Biochemist: The target is Protein C10 from an unclassified Amoebophrya, possibly just one domain of it: MPPQLTPEQAKTALDEIWNRFQQPGNKKKLTDLVDECNNAENPMMAKMQKFPAAVTEIVGDLMAALGFQETELMMGVFQIQMHAAKDPDMQHKVGFLMQAFTGNMPSEKSCDAGCCEAEVCD

The starting minibinder is: MSEKELEEIFERILDKALRRFERKRKKLKSKRDRRKLNGLEFLFMLVVRTAWKAILKESGGALDEDEVEAFEEWADELADEALDAV

Folding the sequences together gives this model.
Amino acid sequence: MPPQLTPEQAKTALDEIWNRFQQPGNKKKLTDLVDECNNAENPMMAKMQKFPAAVTEIVGDLMAALGFQETELMMGVFQIQMHAAKDPDMQHKVGFLMQAFTGNMPSEKSCDAGCCEAEVCD
Amino acid sequence: MSEKELEEIFERILDKALRRFERKRKKLKSKRDRRKLNGLEFLFMLVVRTAWKAILKESGGALDEDEVEAFEEWADELADEALDAV
């Protein structure tokens, strides 16, 4: 029943999600949420409980405009990730977002460039 | 089915898929590909749990075996797509 995103729709949606994530307020909220969840007794359970609400807050209207009902919102995000995995232009944006969502907060200098002393990321 | 039985079934469905993600992760040699898989796995868990909660709420906590089997098949297909993407 959920809609199927075209590659073009997924790309446009990802760009909008990326722009929203880059806003300092949203980025800080996600960073704080990840840190809070990672300090919980069961970090994965905390993320599963709190992340759908956070995602809805950030992209709910975007997903609704694409035809995803409230219960299907995470499927819409998942479809965007699926398209991104196949499209090199999308992969780096989704990669940053997915690292942030898994508690590996990316920085522009932390994982690649020799100009930062990146932690060994496991 | 009882509430306890449904909870155990969900955990089994999720664990089955998570073991598939783990096997794929062990085959990936690139740290970048492992990070992609980790992100997809996390998103998969969110999607599946959210969907499970939604159908339980819609059914008033009373899923039958056919509905559970349909959910499991759907979750398996979703996992297939994620694993194939990496």
């Amino acid at each position: 029943m959920p809609p199927q995103l075209t590659p073009e729709q997924a790309k446009t949606a990802l760009d909008e999600i990326w722009n929203r994530f880059q806003q300092p307020g949203n980025k800080k909220k996600l960073t704080d949420l990840v840190d809070e969840c990672n300090n919980a007794e069961n970090p994965m359970m905390a993320k599963m409980q709190k992340f759908p609400a956070a995602v809805t807050e950030i992209v709910g209207d975007l997903m609704a405009a694409l035809g995803f009902q409230e219960t299907e919102l995470m499927m819409g995000v998942f479809q965007i990730q699926m398209h991104a995995a196949k499209d090199p232009d999308m992969q780096h944006k989704v990669g940053f977002l997915m690292q942030a969502f898994t508690g590996n907060m990316p920085s522009e200098k932390s994982c690649d460039a020799g100009c930062c002393e990146a932690e060994v990321c496991d | 089915m009882s509430e306890k039985e449904l909870e155990e079934i969900f955990e089994r469905i999720l664990d089955k898929a998570l073991r598939r993600f783990e096997r794929k992760r062990k085959k990936l040699k690139s740290k970048r590909d492992r990070r992609k898989l980790n992100g997809l796995e996390f998103l998969f868990m969110l999607v599946v749990r959210t969907a499970w909660k939604a159908i339980l709420k819609e059914s008033g906590g009373a899923l039958d075996e056919d509905e559970v089997e349909a959910f499991e098949e759907w979750a398996d297909e979703l996992a297939d797509e994620a694993l194939d993407a990496v």

Structural biologist: Every structure and outcome here comes from a prediction model, with no binding measured.

Biochemist: What does L43E+R49Q do to the binder?

Structural biologist: Both residues are in helix 2, with no contacts to assign because the starting design has no reliable pose. The pair is predicted to be harmful. The mutant doesn't settle on the target either, so the reason is unclear and we keep the parent.

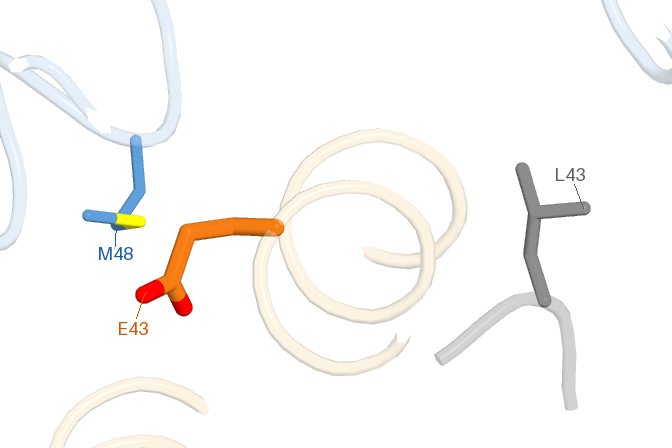
L43E near target M48, with the old binder laid onto the new pose; old side chains are gray, new ones orange and target residues blue. Throughout, dashed lines are the polar contacts of just the one model drawn; the text follows the consensus of the predictions, so the two can differ.

Biochemist: And L43T alone?

Structural biologist: Starting from the same unplaced leucine, the modelled interaction gets much stronger, and this becomes the parent. T43 packs against target V77 and F78 and hydrogen-bonds to Q81. Threonine probably suits this partly polar spot by offering both a methyl and a hydroxyl.

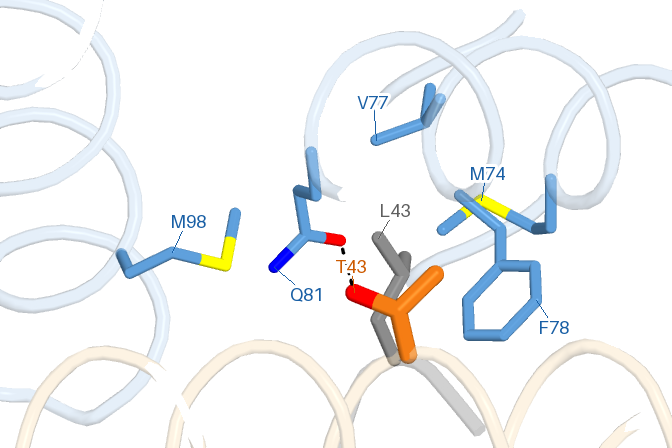
L43T with target M74, V77, F78, Q81 and M98.

Biochemist: What about A82Y+A85L in helix 3?

Structural biologist: Binder A82 rests on target F78, and binder A85 on target M82. The mutant is computed to be highly unfavorable. Both contacts survive, with L85 also reaching the target's A85, and binder E11 meets target M45. But binder K36 loses a hydrogen bond, while L40 and T43 lose packing. The combined bulk may push helix 2 out of place.

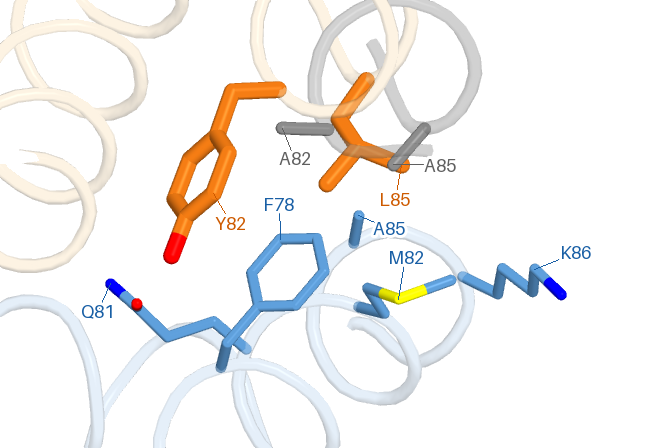
A82Y+A85L with target F78, Q81, M82, A85 and K86.

Biochemist: How does R32A+E69R fare?

Structural biologist: R32, in helix 2, grazes target Q91, while E69, in helix 3, has no stable contact. Together the edits are expected to hurt badly. Neither new residue holds the target, and binder M45 slips off target M44. These small changes don't explain so large an effect.

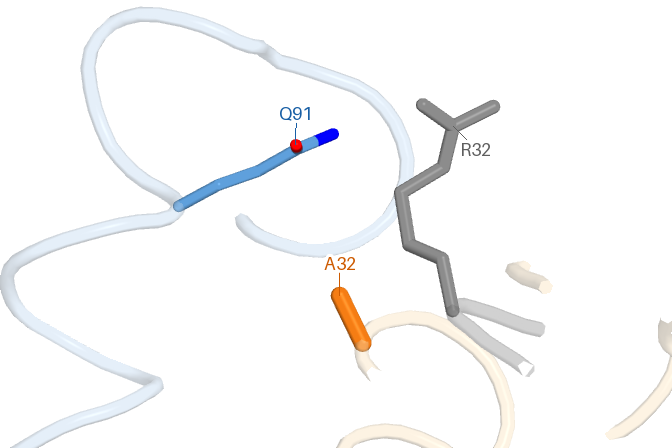
R32A with target Q91.

Biochemist: What happens with V47D+R49T?

Structural biologist: In helix 2, V47 lies against target M74 and M75, and R49 against target M48. This mutant is predicted to impair binding severely, leaving no dependable pose. Burying a carboxylate among methionines is plausibly costly, though the edit at 49 may contribute.

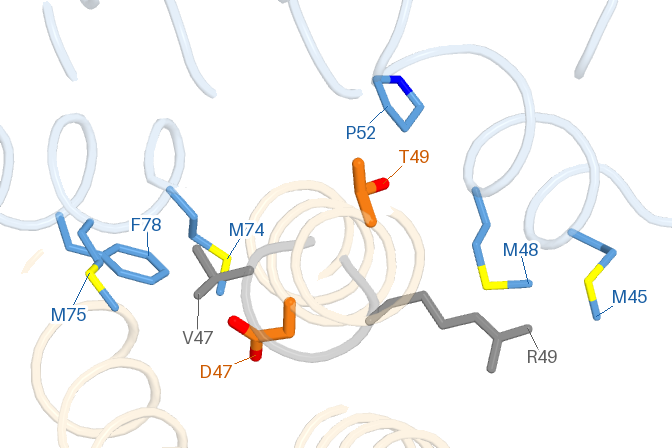
V47D+R49T with target M45, M48, P52, M74, M75 and F78.

Biochemist: And F42R+R49K?

Structural biologist: F42, also in helix 2, nestles among target M44, K47, F51, F101 and T102, and R49 contacts M48. The modelled interaction gets far weaker, and the pose becomes uncertain. Lysine for arginine is conservative, so I suspect the charge introduced into a largely hydrophobic pocket at 42, but the edits aren't separated.

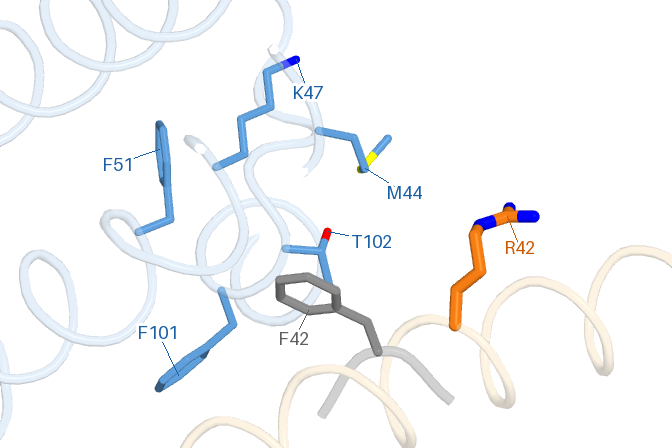
F42R with target M44, K47, F51, F101 and T102.

Biochemist: What does M45P+T50E do?

Structural biologist: Binder M45 touches target M44, and binder T50 touches target T71. The pair is predicted to be very harmful, with no convincing placement. Proline could disrupt helix 2, and glutamate could be repelled by target E70 and E72.

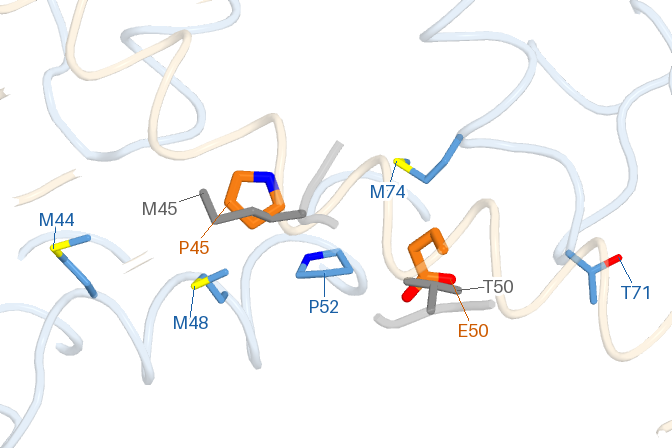
M45P+T50E with target M44, M48, P52, T71 and M74.

Biochemist: What about M45A by itself?

Structural biologist: That trims the side chain lying on target M44, and it is computed to be strongly unfavorable. Again no clear pose emerges. Alanine suits helices, so the methionine's own packing seems to matter, and proline removes that too.

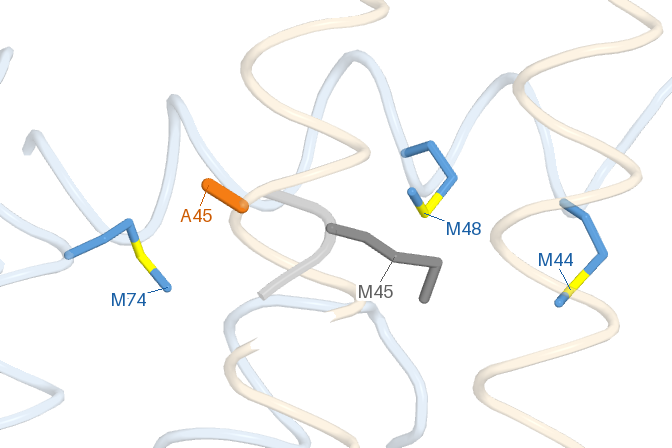
M45A with target M44, M48 and M74.

Biochemist: And V47F+A85F?

Structural biologist: Binder V47 sits on target M74 and M75, and binder A85 on M82. Expect this one to hurt a great deal, as the model can no longer place the binder with confidence. Either ring might be too large for its site.

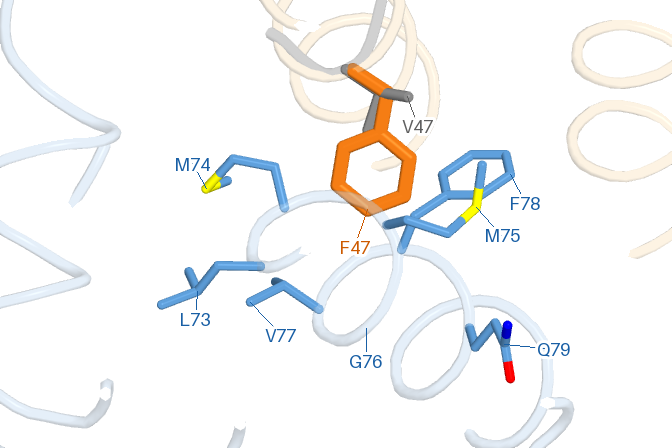
V47F laid onto the parent's pose, with target L73, M74, M75, G76, V77, F78 and Q79.

Biochemist: How about R49Y+T50Q?

Structural biologist: In the parent, R49 meets target M48 and T50 meets target T71. The pair is predicted to improve binding and is carried forward. Y49 spreads across target M45, M48 and Q49. Q50 packs on target T71 and M74 and hydrogen-bonds to the backbone of E70 and M74. Aromatic rings pair well with methionine, and glutamine reaches farther than threonine, so either or both could be responsible.

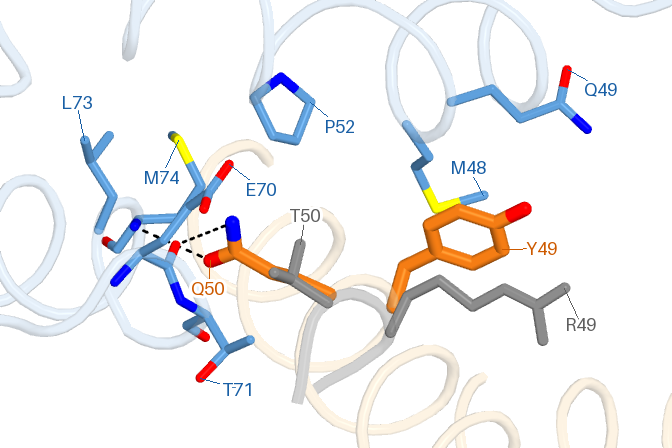
R49Y+T50Q with target M48, Q49, P52, E70, T71, L73 and M74.

Biochemist: What does A62K do?

Structural biologist: A62 is in a binder loop, with no lasting hold on the target. The edit is predicted to be harmless, but offers no gain and isn't kept. The lysine makes no stable contact either, presumably facing solvent.

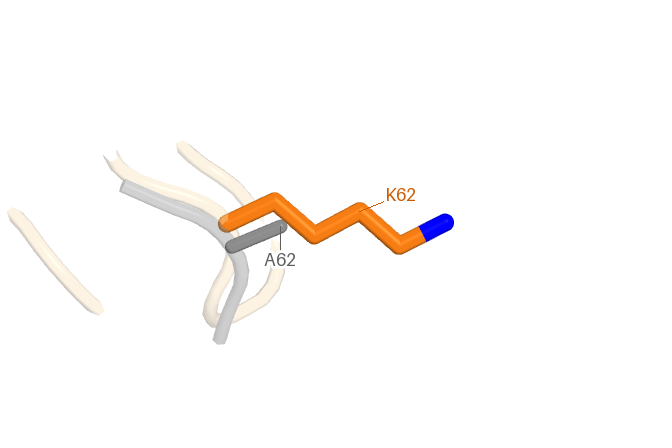
A62K, with no target residue close enough to draw.

Biochemist: And K31G?

Structural biologist: K31, in helix 2, doesn't consistently touch the target. The modelled interaction stays about the same, so the parent stands. Glycine also engages nothing, suggesting this side chain is dispensable for the interface.

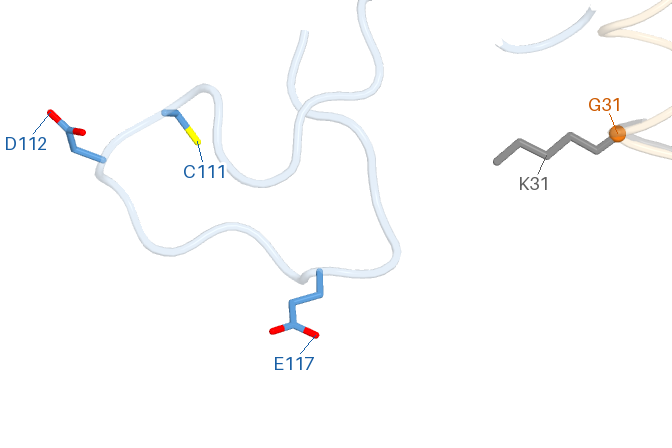
K31G with target C111, D112 and E117.

Biochemist: What comes of L63M+A82G?

Structural biologist: L63 is a loop residue without steady target contacts, and binder A82 leans on target F78. This mutant is computed to be favorable and becomes the parent. M63 stays off the target, while G82 only brushes target F78 and M82. Removing a methyl might let helix 3 settle more comfortably, but the contacts don't establish the cause or which edit matters.

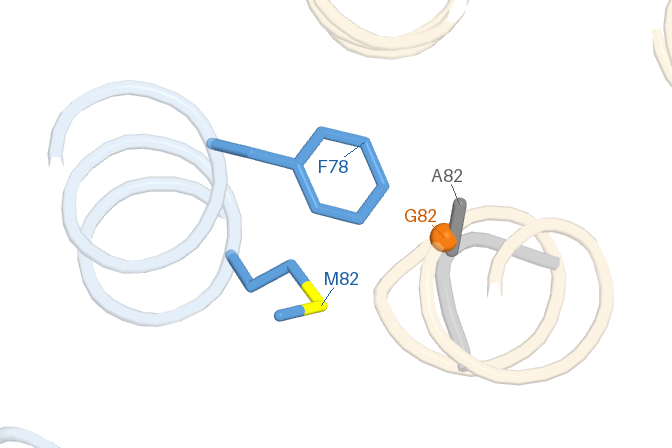
A82G with target F78 and M82.

Biochemist: What about F44A+A51K?

Structural biologist: Both are in helix 2, where F44 packs on target F78 and A51 has no regular partner. The predicted effect is neutral, and we retain the parent. A44 still reaches F78, and K51 finds no steady contact, so the ring at 44 appears unnecessary, at least in this pairing.

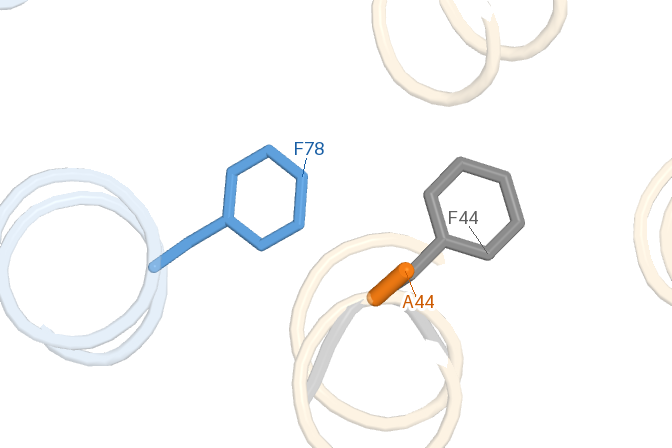
F44A with target F78.

Biochemist: And A85I?

Structural biologist: Binder A85 contacts target M82. The edit is expected neither to help nor to hurt, and isn't adopted. Isoleucine extends the contact to target A85 and K86 without benefit. There seems to be room here in this parent, so the earlier losses with leucine and phenylalanine may owe much to their partner edits.

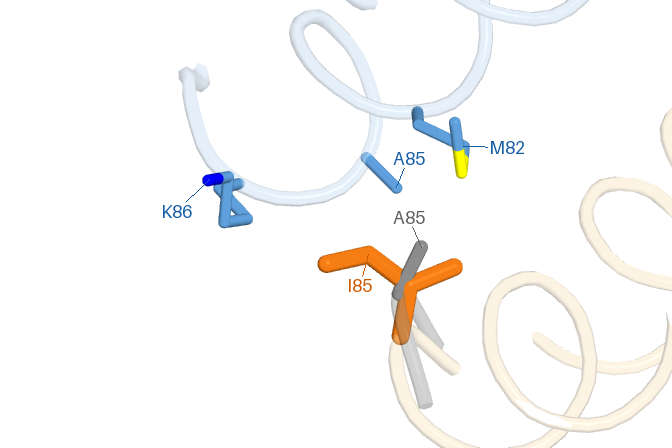
A85I with target M82, A85 and K86.

Biochemist: How does V47S+D84E do?

Structural biologist: V47 covers target M74 and M75, whereas D84, in helix 3, has no stable contact. The modelled interaction gets weaker. S47 still touches both methionines and hydrogen-bonds to their backbone, while E84 engages nothing. Binder Q50 gains a hydrogen bond to the backbone of target L73, and binder W74 meets target M75. These additions probably don't repay the loss of valine's snug nonpolar fit, though D84E could share the blame.

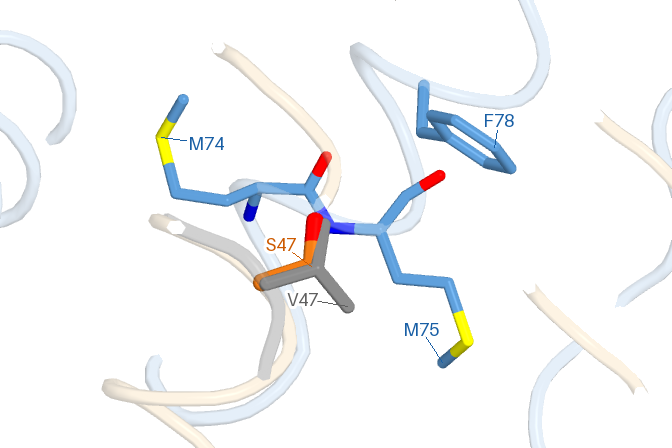
V47S with target M74, M75 and F78.

Biochemist: What about D33K+T43I?

Structural biologist: D33, in helix 2, has no steady partner. T43 packs on target V77, F78 and Q81 and hydrogen-bonds to Q81. The mutant is predicted to impair binding. I43 adds target M74, M98 and F101 but gives up that bond. K33 stays unengaged, and binder R32 gains a hydrogen bond to target Q91. Together with the starting leucine, this suggests a small polar residue suits 43 better than a larger hydrophobe, although D33K clouds the comparison.

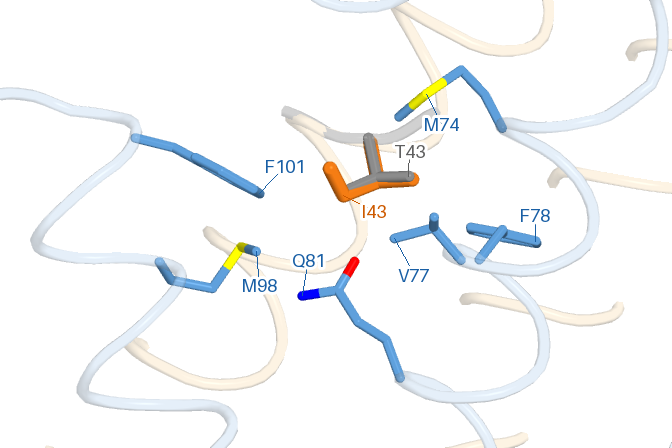
T43I with target M74, V77, F78, Q81, M98 and F101.

Biochemist: And L40M+L78G?

Structural biologist: Binder L40, in helix 2, lies on target F78, Q81 and M82. Binder L78, in helix 3, lies on target M75 and F78. The combination is computed to be unfavorable. M40 keeps the same partners, and binder Q50 gains a hydrogen bond to the backbone of target L73, but G78 scarcely reaches F78 and loses M75. That missing packing is the likelier cause, and glycine may also loosen the helix.

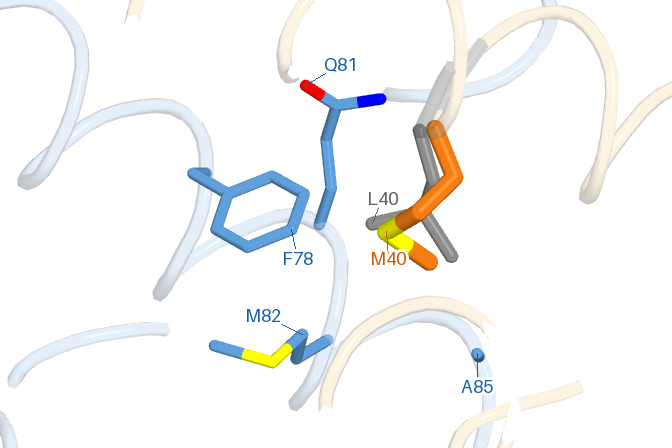
L40M with target F78, Q81, M82 and A85.

Biochemist: What does L46F do?

Structural biologist: L46, in helix 2, fits between target M48, F51 and M74. The edit is expected to hurt. F46 additionally reaches target M44, K47 and P52, but binder F42 loses target K47 and F51, and binder M45 loses M48. The ring apparently gains its contacts by crowding out its neighbors.

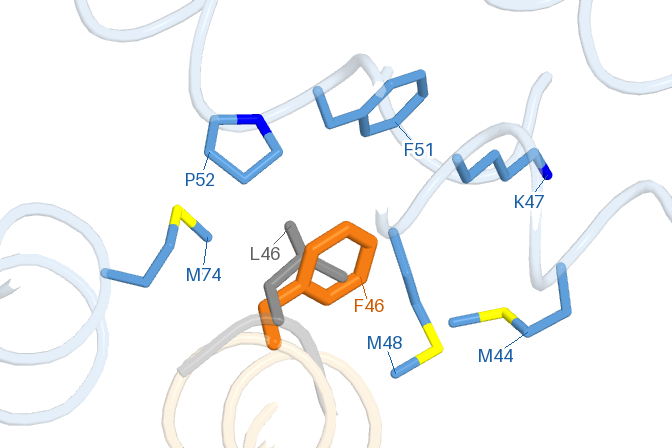
L46F with target M44, K47, M48, F51, P52 and M74.

Biochemist: Which design is best overall?

Structural biologist: The one carrying L43T+R49Y+T50Q+L63M+A82G, with a confidently modelled interface and much better predicted binding than the start: MSEKELEEIFERILDKALRRFERKRKKLKSKRDRRKLNGLEFTFMLVVYQAWKAILKESGGAMDEDEVEAFEEWADELADEGLDAV

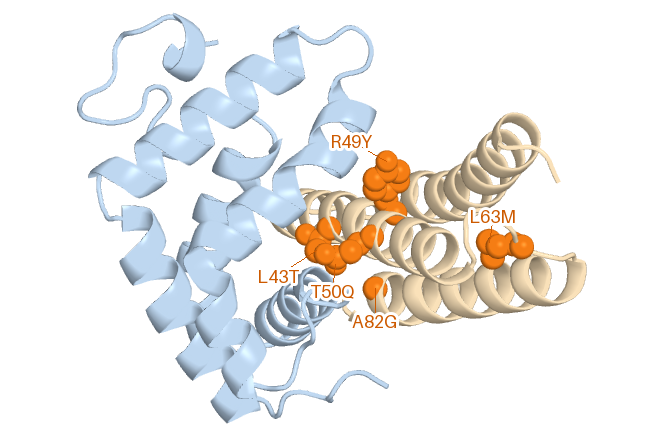
The final complex, with the target pale blue, the binder pale orange and side chains that differ from the start as orange spheres.

Biochemist: So what does this target want from a binder?

Structural biologist: The predictions favor a helix of well-fitted hydrophobic side chains laid across the target's methionine-rich surface. On the binder, that means phenylalanine at 42 near target F51 and F101, methionine at 45 against M44 and M48, leucine at 46, and valine at 47 on M74 and M75. Binder L40 and L78 pack around target F78.

They also favor a few polar anchors, above all threonine at 43 bonding to target Q81. Binder Q50 and K36 bond to the target's backbone, with Y49 adding packing beside Q50. Binder position 82 seems best kept small, while 31, 44, 51, 62 and 85 look more tolerant.

The models argue against trimming binder M45 or enlarging L46. Less certainly, since those edits come in pairs, they disfavor charges at 42 and 47, serine or phenylalanine at 47, proline in helix 2 and glycine at 78. Extra contacts alone don't ensure better predicted binding, especially when they displace a neighbor or cost the hydrogen bond to target Q81.